# Mutating a nanobody against a Thermodesulfobacteriota phosphoesterase

The starting design is a 122-residue nanobody, and its target is a phosphoesterase from Thermodesulfobacteriota, possibly one domain of the protein.

Target: MKKIAVLSDTHFNTLSEATALVEHLLTSCFSSVDAVIHAGDLVHPELGLLFDGLPFYSVQGNMDCSQPGVPLQRILTIESWRIGVVHGWGPKDDLEQRMLEHFAPAHLDCLIYGHSHHPICHRVGGILVVNPGSAADRRSEPWHSVALLHVGETLEAEIINIDAL

Starting nanobody: EVQLQASGGGLVQAGGSLRLSCAASGSPISKLQIAWYRQSPGKERELVAKSILGYTYYADSVKGRFTISNDAAKNTVDLQMNSLKPEDTAVYYCNAVRFEIEEDGGPGDVVWGQGTQVTVSS

Here is the predicted structure of the unmutated complex.
Amino acid sequence: MKKIAVLSDTHFNTLSEATALVEHLLTSCFSSVDAVIHAGDLVHPELGLLFDGLPFYSVQGNMDCSQPGVPLQRILTIESWRIGVVHGWGPKDDLEQRMLEHFAPAHLDCLIYGHSHHPICHRVGGILVVNPGSAADRRSEPWHSVALLHVGETLEAEIINIDAL
Amino acid sequence: EVQLQASGGGLVQAGGSLRLSCAASGSPISKLQIAWYRQSPGKERELVAKSILGYTYYADSVKGRFTISNDAAKNTVDLQMNSLKPEDTAVYYCNAVRFEIEEDGGPGDVVWGQGTQVTVSS
Repeated sequence: MKKIAVLSDTHFNTLSEATALVEHLLTSCFSSVDAVIHAGDLVHPELGLLFDGLPFYSVQGNMDCSQPGVPLQRILTIESWRIGVVHGWGPKDDLEQRMLEHFAPAHLDCLIYGHSHHPICHRVGGILVVNPGSAADRRSEPWHSVALLHVGETLEAEIINIDAL
Repeated sequence: EVQLQASGGGLVQAGGSLRLSCAASGSPISKLQIAWYRQSPGKERELVAKSILGYTYYADSVKGRFTISNDAAKNTVDLQMNSLKPEDTAVYYCNAVRFEIEEDGGPGDVVWGQGTQVTVSS
């Protein structure tokens, strides 16, 4: 059983703010995670260093500078599950459908995306679909959020309201 | 192999306009994210504008003044710069990143073009 931290759209104004929040998460809801997935719009490219040497897998968001080794989209294989990661583009209205169609040939078990800052955790057909929302920039959402992915004999996820921590 | 060539820089007075062009070879631009960056002396390179699958994104400092556009026939992505200010003085670069999905987290290719100087006099 692996636990994977899932974030997106962190949009920190300063690295100091990022450090404080990441330390809080690592001592609470992320205290025993095996890796981190970030679905883009980190803004600070050093964000992964704050996760204390955990494997950090990210994709480029719309506000991110291109970095070597950070693709626009990727598929991770974890415990034989195929997990697609993409930030997302364009209007929010049909974003999930467009991302699912974009990855349809890849035969995913799970799709993780961002862009909307709106937390999602549900299944579409056999695909687990997760948007963690934003830990730092909730827009019109009632809370700031992240997600946890539970990877084992089954593949499950949960959205975490981090304002209640 | 993707290669990029940026052109169109020059000297212009404040309030003027310039059009930069990023020509791609080795891939259709429809398979690339192409972005424009700039770097002023003593500063880090900053993102100016992106074009991704027909969607455009701009830095706040240039929004409303700069327009990025694709020309599939020429295989170019252009940056139209209007209402130029002395603060826009920089070397401008384009880069490309492929949309190809990388399995198991392989590195995405990032390709940079050579820079083109834009100088805006007051």

Numbering runs sequentially along each chain, with no antibody scheme. All structures and binding outcomes here are computer predictions rather than measurements.

The nanobody meets the target in three areas. CDR3 lies along the target strand around Ile75, making backbone hydrogen bonds, while its Glu103 forms a salt bridge with target Arg82. CDR2 gathers around target Trp89. The target loop from Gln60 to Ser66 takes hydrogen bonds from the binder's Gln33, Tyr37, Lys50 and Asn95.

Each mutant is compared with the template, the best design so far, and combines several mutations.

## Y55W and Y57K

The CDR2 mutant Y55W/Y57K is predicted to bind more weakly. Trp55 keeps the tyrosine's contacts with target Trp89 and Gly90 but misses Pro91. Tyr57 rests on target Asn62 and hydrogen-bonds to the Gly90 backbone, whereas lysine only grazes Asn62 and Met63. A new backbone bond elsewhere, from binder Pro107 to target Gly69, apparently cannot compensate.

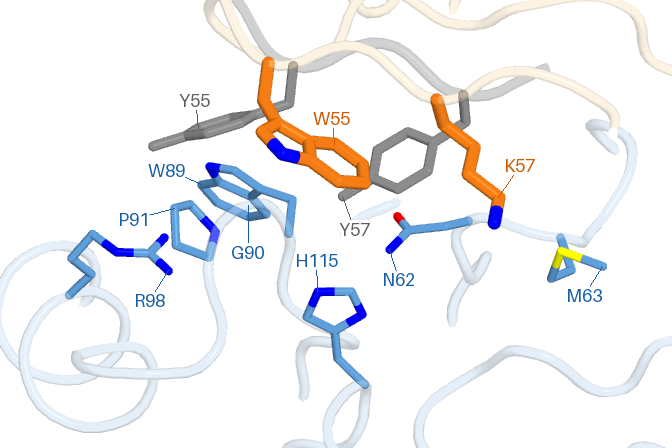
Y55W and Y57K near target Asn62, Trp89, Gly90 and Pro91, with old side chains in gray, new ones in orange and target residues in blue. In every panel, a dashed line is a polar contact in that particular model; the text goes by what most predictions agree on, which may be fewer bonds.

## P107R and V110I

P107R with V110I, both in CDR3, comes out ahead in the prediction. Proline only brushes target Gly69, while Arg107 makes a backbone hydrogen bond with it. Isoleucine, one carbon larger than valine, extends the contact at position 110 from target Ser66 to Gln67 and Pro68, plausibly filling spare room. Binder Phe99 also reaches target His102. This mutant becomes the template.

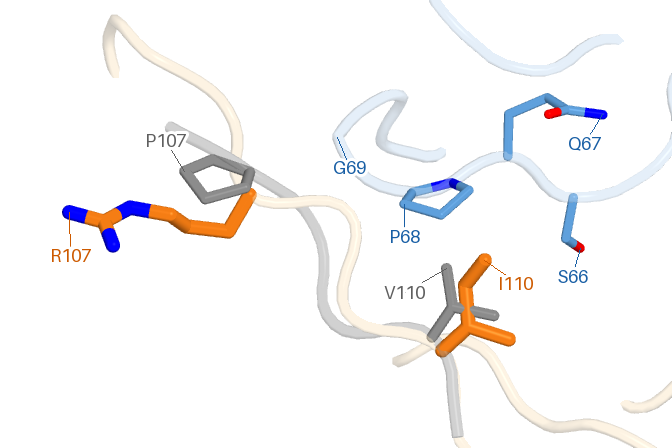
V110I and P107R beside target Ser66, Gln67, Pro68 and Gly69.

## Y57R, F99D and G108Y

Together, Y57R, F99D and G108Y are predicted to be severely damaging. No reliable pose emerges, so only the old contacts offer clues. Tyr57 covers target Asn62 and His115, and Phe99 lies against target Leu72, Gln73, Trp89 and His102, largely nonpolar surroundings that may suit aspartate poorly. Gly108 skims the target loop from Gln67 to Pro71, where a ring could be hard to accommodate.

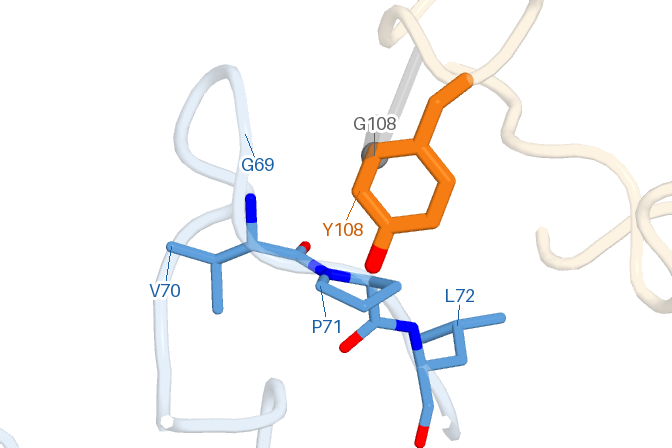
G108Y laid onto the template's pose, with target Gly69, Val70, Pro71 and Leu72.

## Y55E and G106F

The prediction puts Y55E/G106F behind the template. Glu55 retains only target Gly90, giving up Trp89 and Pro91, whose rings probably favor an aromatic partner. Phe106 settles on target Gly69, which glycine hardly reaches, but binder Arg107 loses its bond to that residue. The hydrogen bond from binder Tyr37 to the side chain of target Ser66 also goes.

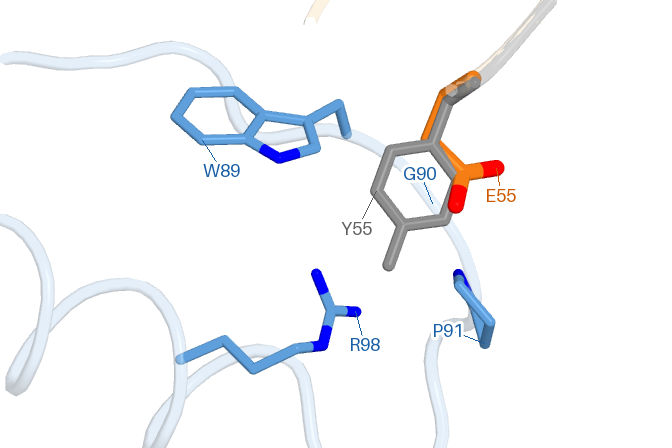
Y55E beside target Trp89, Gly90, Pro91 and Arg98.

## Q33D and G108H

Q33D plus G108H is predicted to be strongly deleterious, and yields no dependable pose. In the template, Gln33 of CDR1 hydrogen-bonds to target Gln60 and leans on Leu72. Aspartate is shorter and charged, so it may manage neither. His108 again puts a ring where there was no side chain, and either mutation could be responsible.

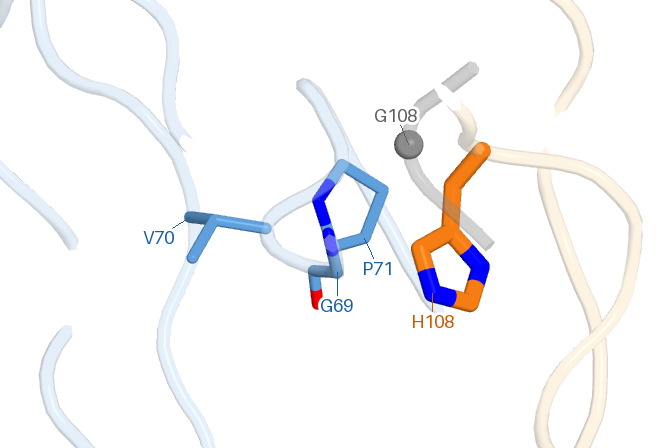
G108H next to target Gly69, Val70 and Pro71.

## R98T and I110K

With R98T and I110K, predicted binding is far weaker, and the model finds no convincing placement. Binder Arg98 has only a glancing contact with target Leu72, while Ile110 fits against target Ser66, Gln67 and Pro68. Putting a charge in that spot is the likelier problem, although Arg98 could also help shape CDR3.

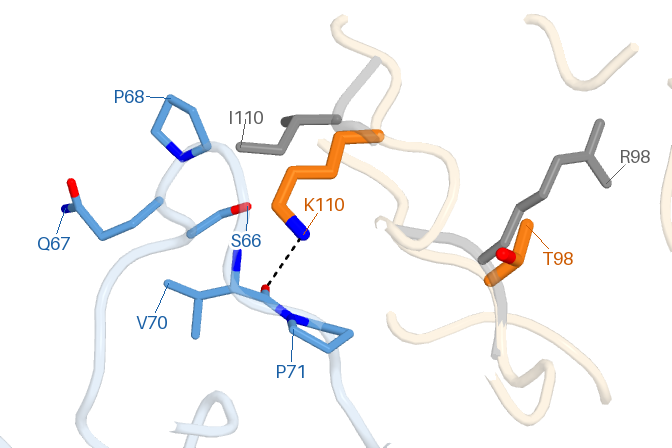
I110K and R98T with target Ser66, Gln67, Pro68, Val70 and Pro71.

## I101T and D104S

The CDR3 pair I101T/D104S is predicted to be damaging. Ile101 spans target Gln73, Arg74, Ile75 and Phe103. Threonine keeps Ile75 and hydrogen-bonds to Gln73 but loses the other two, suggesting that nonpolar bulk is worth more here than a polar bond. Ser104 drops the backbone bond that aspartate makes with target Ile75, and binder Arg107 lets go of target Gly69.

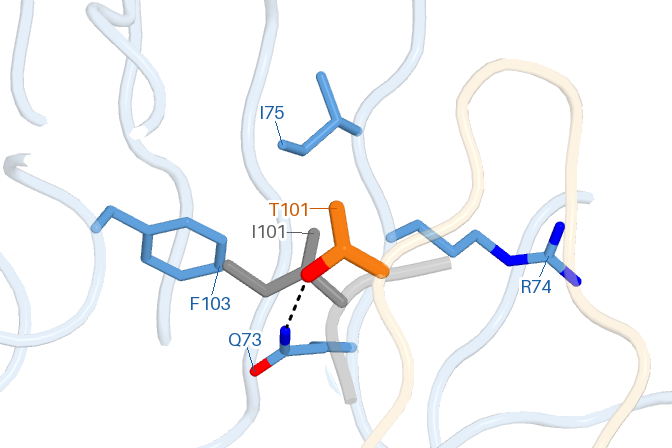
I101T against target Gln73, Arg74, Ile75 and Phe103.

## Y55Q, F99Q and G108Y

Y55Q, F99Q and G108Y come out far behind in the prediction. Gln55 loses target Pro91, and Gln99 keeps Leu72 and a backbone bond to Gln73 but leaves Trp89 and His102. Binder Ile52 also shifts from target Trp89 to Leu72.

Unlike glycine, Tyr108 engages the target loop extensively, covering Pro68 through Pro71 and bonding to the backbones of Gln67 and Val70. Binder Glu102 even gains a salt bridge with target Arg74, though Arg107 loses its Gly69 bond. New contacts are no guarantee, perhaps because Trp89 is left less covered.

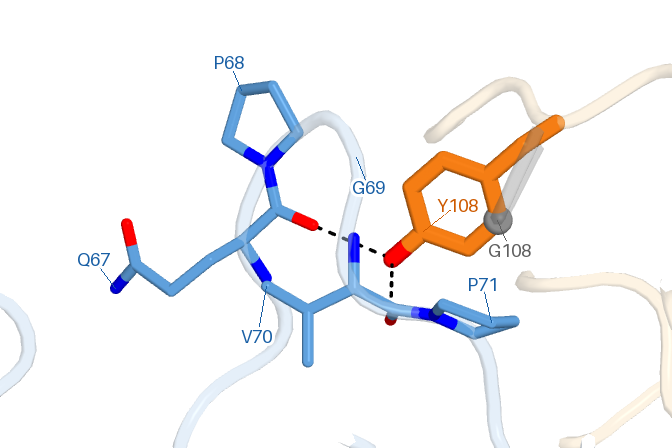
G108Y along the target loop from Gln67 to Pro71.

## I101A and D104N

Predicted binding weakens with I101A and D104N. Alanine still touches target Gln73 and Ile75 but, like threonine, falls short of Arg74 and Phe103. Asn104 preserves the backbone bond to target Ile75 and adds a bond to the Thr77 backbone. That points toward position 101 as the cause, although the bond from binder Arg107 to target Gly69 is lost too.

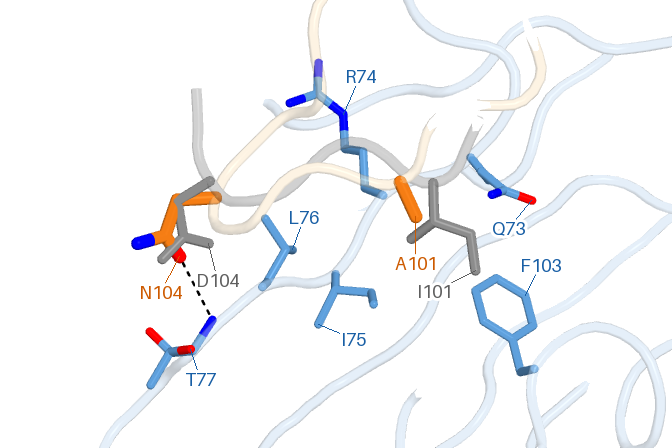
I101A and D104N beside the target strand from Gln73 to Thr77 and target Phe103.

## Y57L and F99R

The combination of Y57L and F99R is predicted to be highly deleterious. Leu57 stays on target Asn62, but it loses His115 and has no hydroxyl for the Gly90 backbone. Arg99 has only a backbone bond to target Gln73, with none of phenylalanine's packing, so charge again seems a poor match. Binder Lys50 also stops packing against target Asn62.

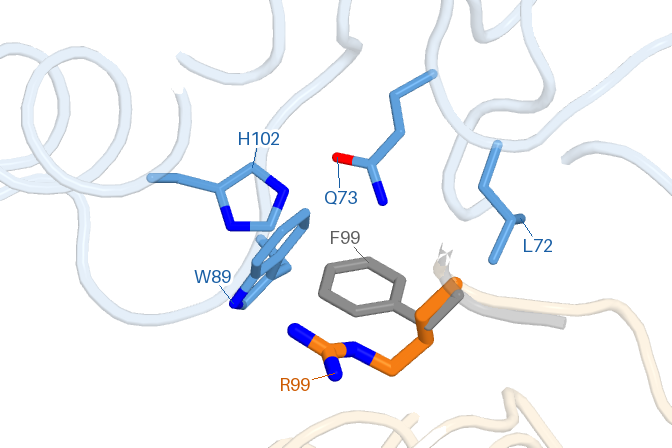
F99R among target Leu72, Gln73, Trp89 and His102.

## L53V, Y55M and E102S

The triple mutant L53V/Y55M/E102S is predicted to bind much more weakly. Val53 still meets target Trp89, and Met55 touches the same residues as tyrosine. Ser102 keeps glutamate's contact with target Pro71 and its backbone bonds to Gln73 and Ile75, and adds Arg74. The only loss is binder Tyr37's bond to the target Ser66 side chain, so the contacts leave this large drop mostly unexplained.

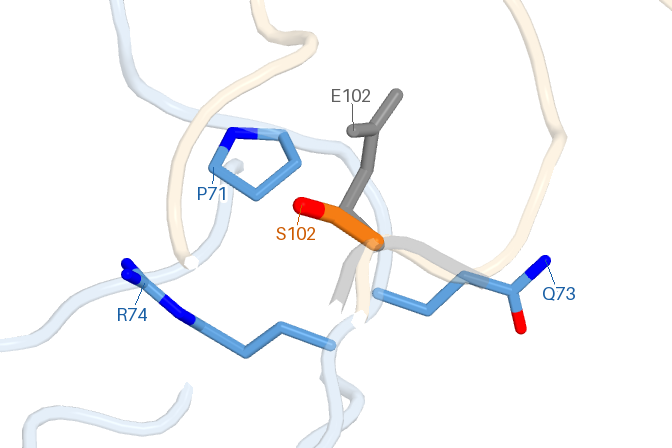
E102S with target Pro71, Gln73 and Arg74.

## Y57R and I110T

Y57R with I110T falls well behind in the prediction. Arg57 lies on target Asn62 and Met63 but gives up His115 and the Gly90 bond. Thr110 has only faint contact with target Ser66 and Pro68, where isoleucine sits snugly. Both positions appear to prefer their less polar residues.

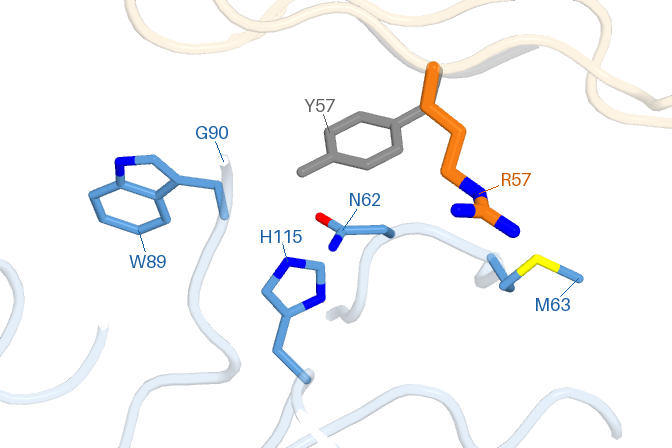
Y57R near target Asn62, Met63, Trp89, Gly90 and His115.

## L53F, F99V and E102V

L53F, F99V and E102V are jointly predicted to be advantageous. Val99 keeps target Leu72 and a backbone bond to Gln73 but withdraws from Trp89 and His102. Meanwhile Phe53 keeps leucine's contact with Trp89 and adds His102. In effect, CDR2 seems to take over the aromatic role, something absent from the earlier mutants at position 99.

Val102 matches glutamate's contacts, and its branched side chain may favor the extended backbone. Binder Asp104 gains a hydrogen bond to target Thr77. Arg107 loses its Gly69 bond, which is evidently dispensable. This is the new template.

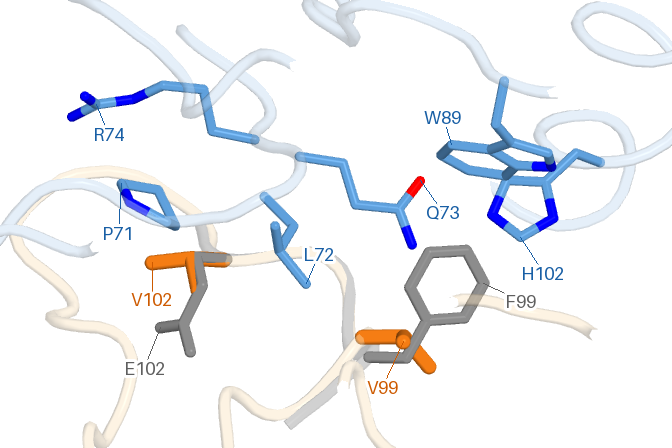
E102V and F99V with target Pro71, Leu72, Gln73, Arg74, Trp89 and His102.

## F53L and I101V

Combining F53L with I101V is predicted to be deleterious. Returning to leucine keeps target Trp89 but gives up His102, now with no Phe99 to cover it. Val101 holds target Gln73, Ile75 and Phe103 but loses Arg74. Both changes trim nonpolar bulk, and either could explain the decline.

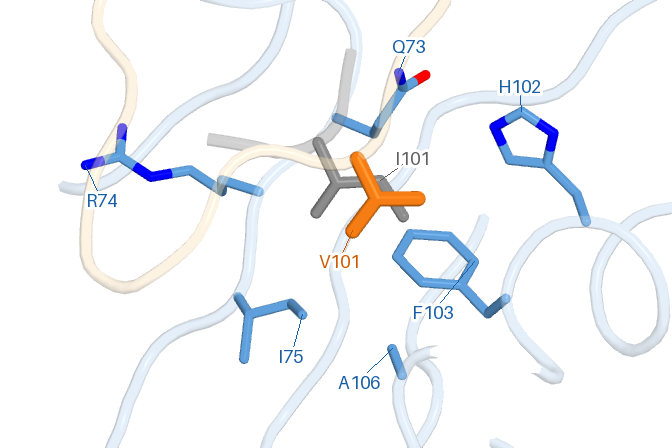
I101V beside target Gln73, Arg74, Ile75, His102 and Phe103.

## I52V, V97F and E100T

For I52V, V97F and E100T, the prediction is much weaker binding. The shorter Val52 leaves target Trp89, though binder Tyr57 now touches it. Phe97 spreads from target Leu72 onto Val70 and Pro71, while nearby binder Asn95 loses its bond to target Ser66, possibly through crowding. Position 100 remains peripheral, just grazing target Gln73.

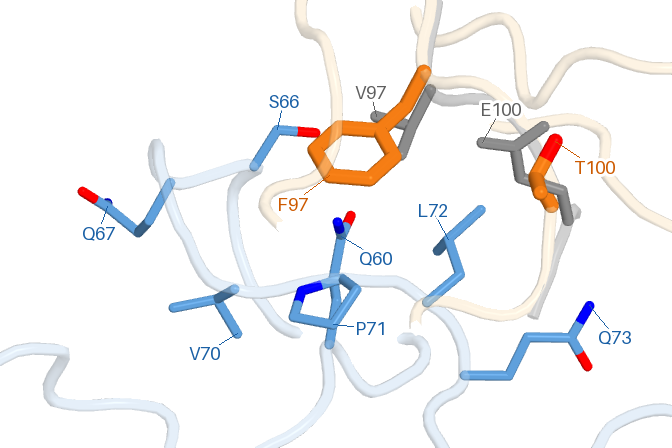
V97F and E100T with target Gln60, Ser66 and Val70 through Gln73.

## F53D, R98W and I101Q

The set F53D, R98W and I101Q is predicted to be very damaging. Asp53 hydrogen-bonds to target Trp89 but loses His102, and Trp98 is as marginal a contact as arginine. Gln101 retains only target Gln73, and its neighbor Val102 loses target Pro71 and the backbone bonds to Gln73 and Ile75. Despite a new bond from binder Gly105 to target Arg74, this suggests that Ile101 helps hold CDR3 against the strand.

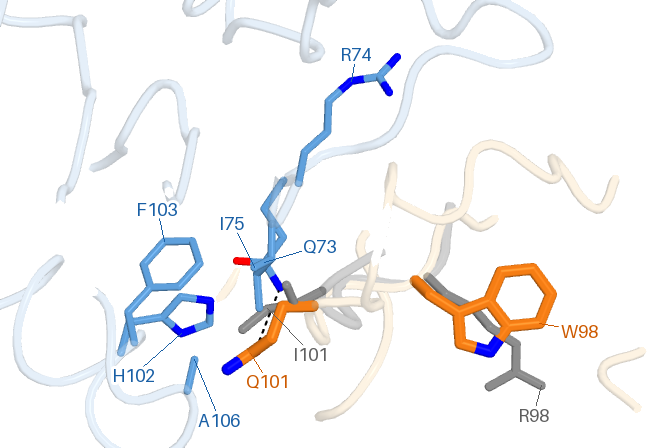
I101Q and R98W with target Gln73, Arg74, Ile75, His102 and Phe103.

## I52L and V97E

The I52L/V97E mutant is predicted to bind more tightly. Leu52 preserves isoleucine's contact with target Trp89. Glu97 still rests on target Leu72, as valine does, and its carboxylate reaches Gln60 and Ser66 to form hydrogen bonds. This match to a partly polar site is the likelier source of the gain, though the mutations are not tested separately. Binder Val99 slips off Leu72, and the mutant takes over as template.

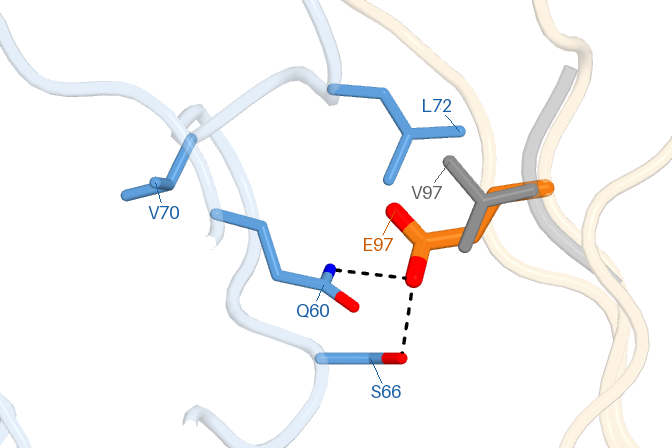
V97E among target Gln60, Ser66, Val70 and Leu72.

## K50L, D104G and R107Y

Introducing K50L, D104G and R107Y leaves the design far behind in the prediction, with no trustworthy pose. Lys50 hydrogen-bonds to target Gln60 and the backbones of Gly61, Asn62 and Asp64, which leucine's side chain cannot do. Asp104 grips target Ile75 through Thr77, and glycine may loosen that end of CDR3. Arg107 has no stable target contact, so the other two are the stronger suspects.

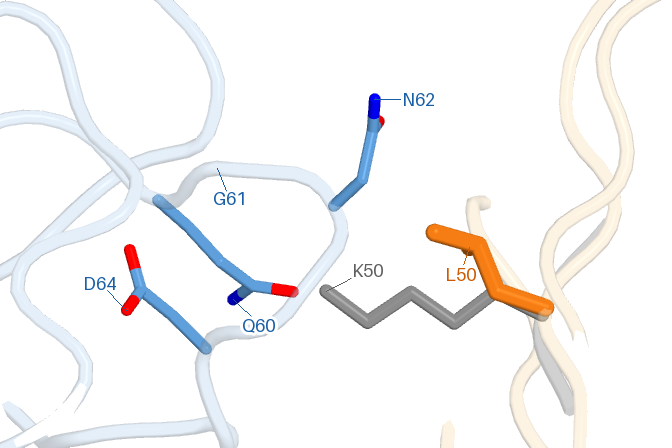
K50L laid onto the template's pose, with target Gln60, Gly61, Asn62 and Asp64.

## The final design

The best design carries I52L, L53F, V97E, F99V, E102V, P107R and V110I. It is predicted to bind much more tightly than the starting nanobody, with a confidently modelled interface.

Final nanobody: EVQLQASGGGLVQAGGSLRLSCAASGSPISKLQIAWYRQSPGKERELVAKSLFGYTYYADSVKGRFTISNDAAKNTVDLQMNSLKPEDTAVYYCNAERVEIVEDGGRGDIVWGQGTQVTVSS

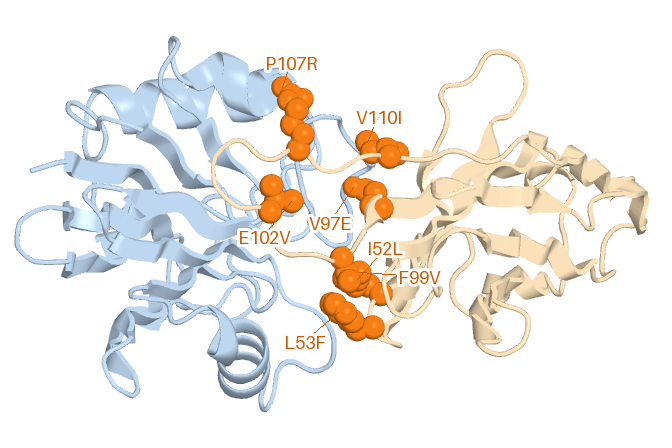
The final complex, with the target in pale blue, the binder in pale orange and side chains that differ from the start as orange spheres.

## What the predictions favor

Around target Trp89, the predictions favor nonpolar and aromatic cover from the binder's Leu52, Phe53 and Tyr55, with Tyr57 on target Asn62. Valine serves at binder position 99 when Phe53 is there to reach target His102.

The target loop from Gln60 to Ser66 favors hydrogen-bonding partners, supplied by binder Gln33, Tyr37, Lys50, Asn95 and Glu97. Beside them, Ile110 provides nonpolar bulk against target Pro68.

Along the target strand, the favored arrangement has binder Ile101 on target Ile75 and Phe103, backbone pairing through Val102 and Asp104, and Glu103 facing target Arg82.

The predictions argue against replacing either CDR2 tyrosine, shrinking position 101, placing polar residues at 99, 101 or 110, or putting a ring at 108. Because every mutant combines mutations, these are inferences, best supported where the same pattern recurs with different partners.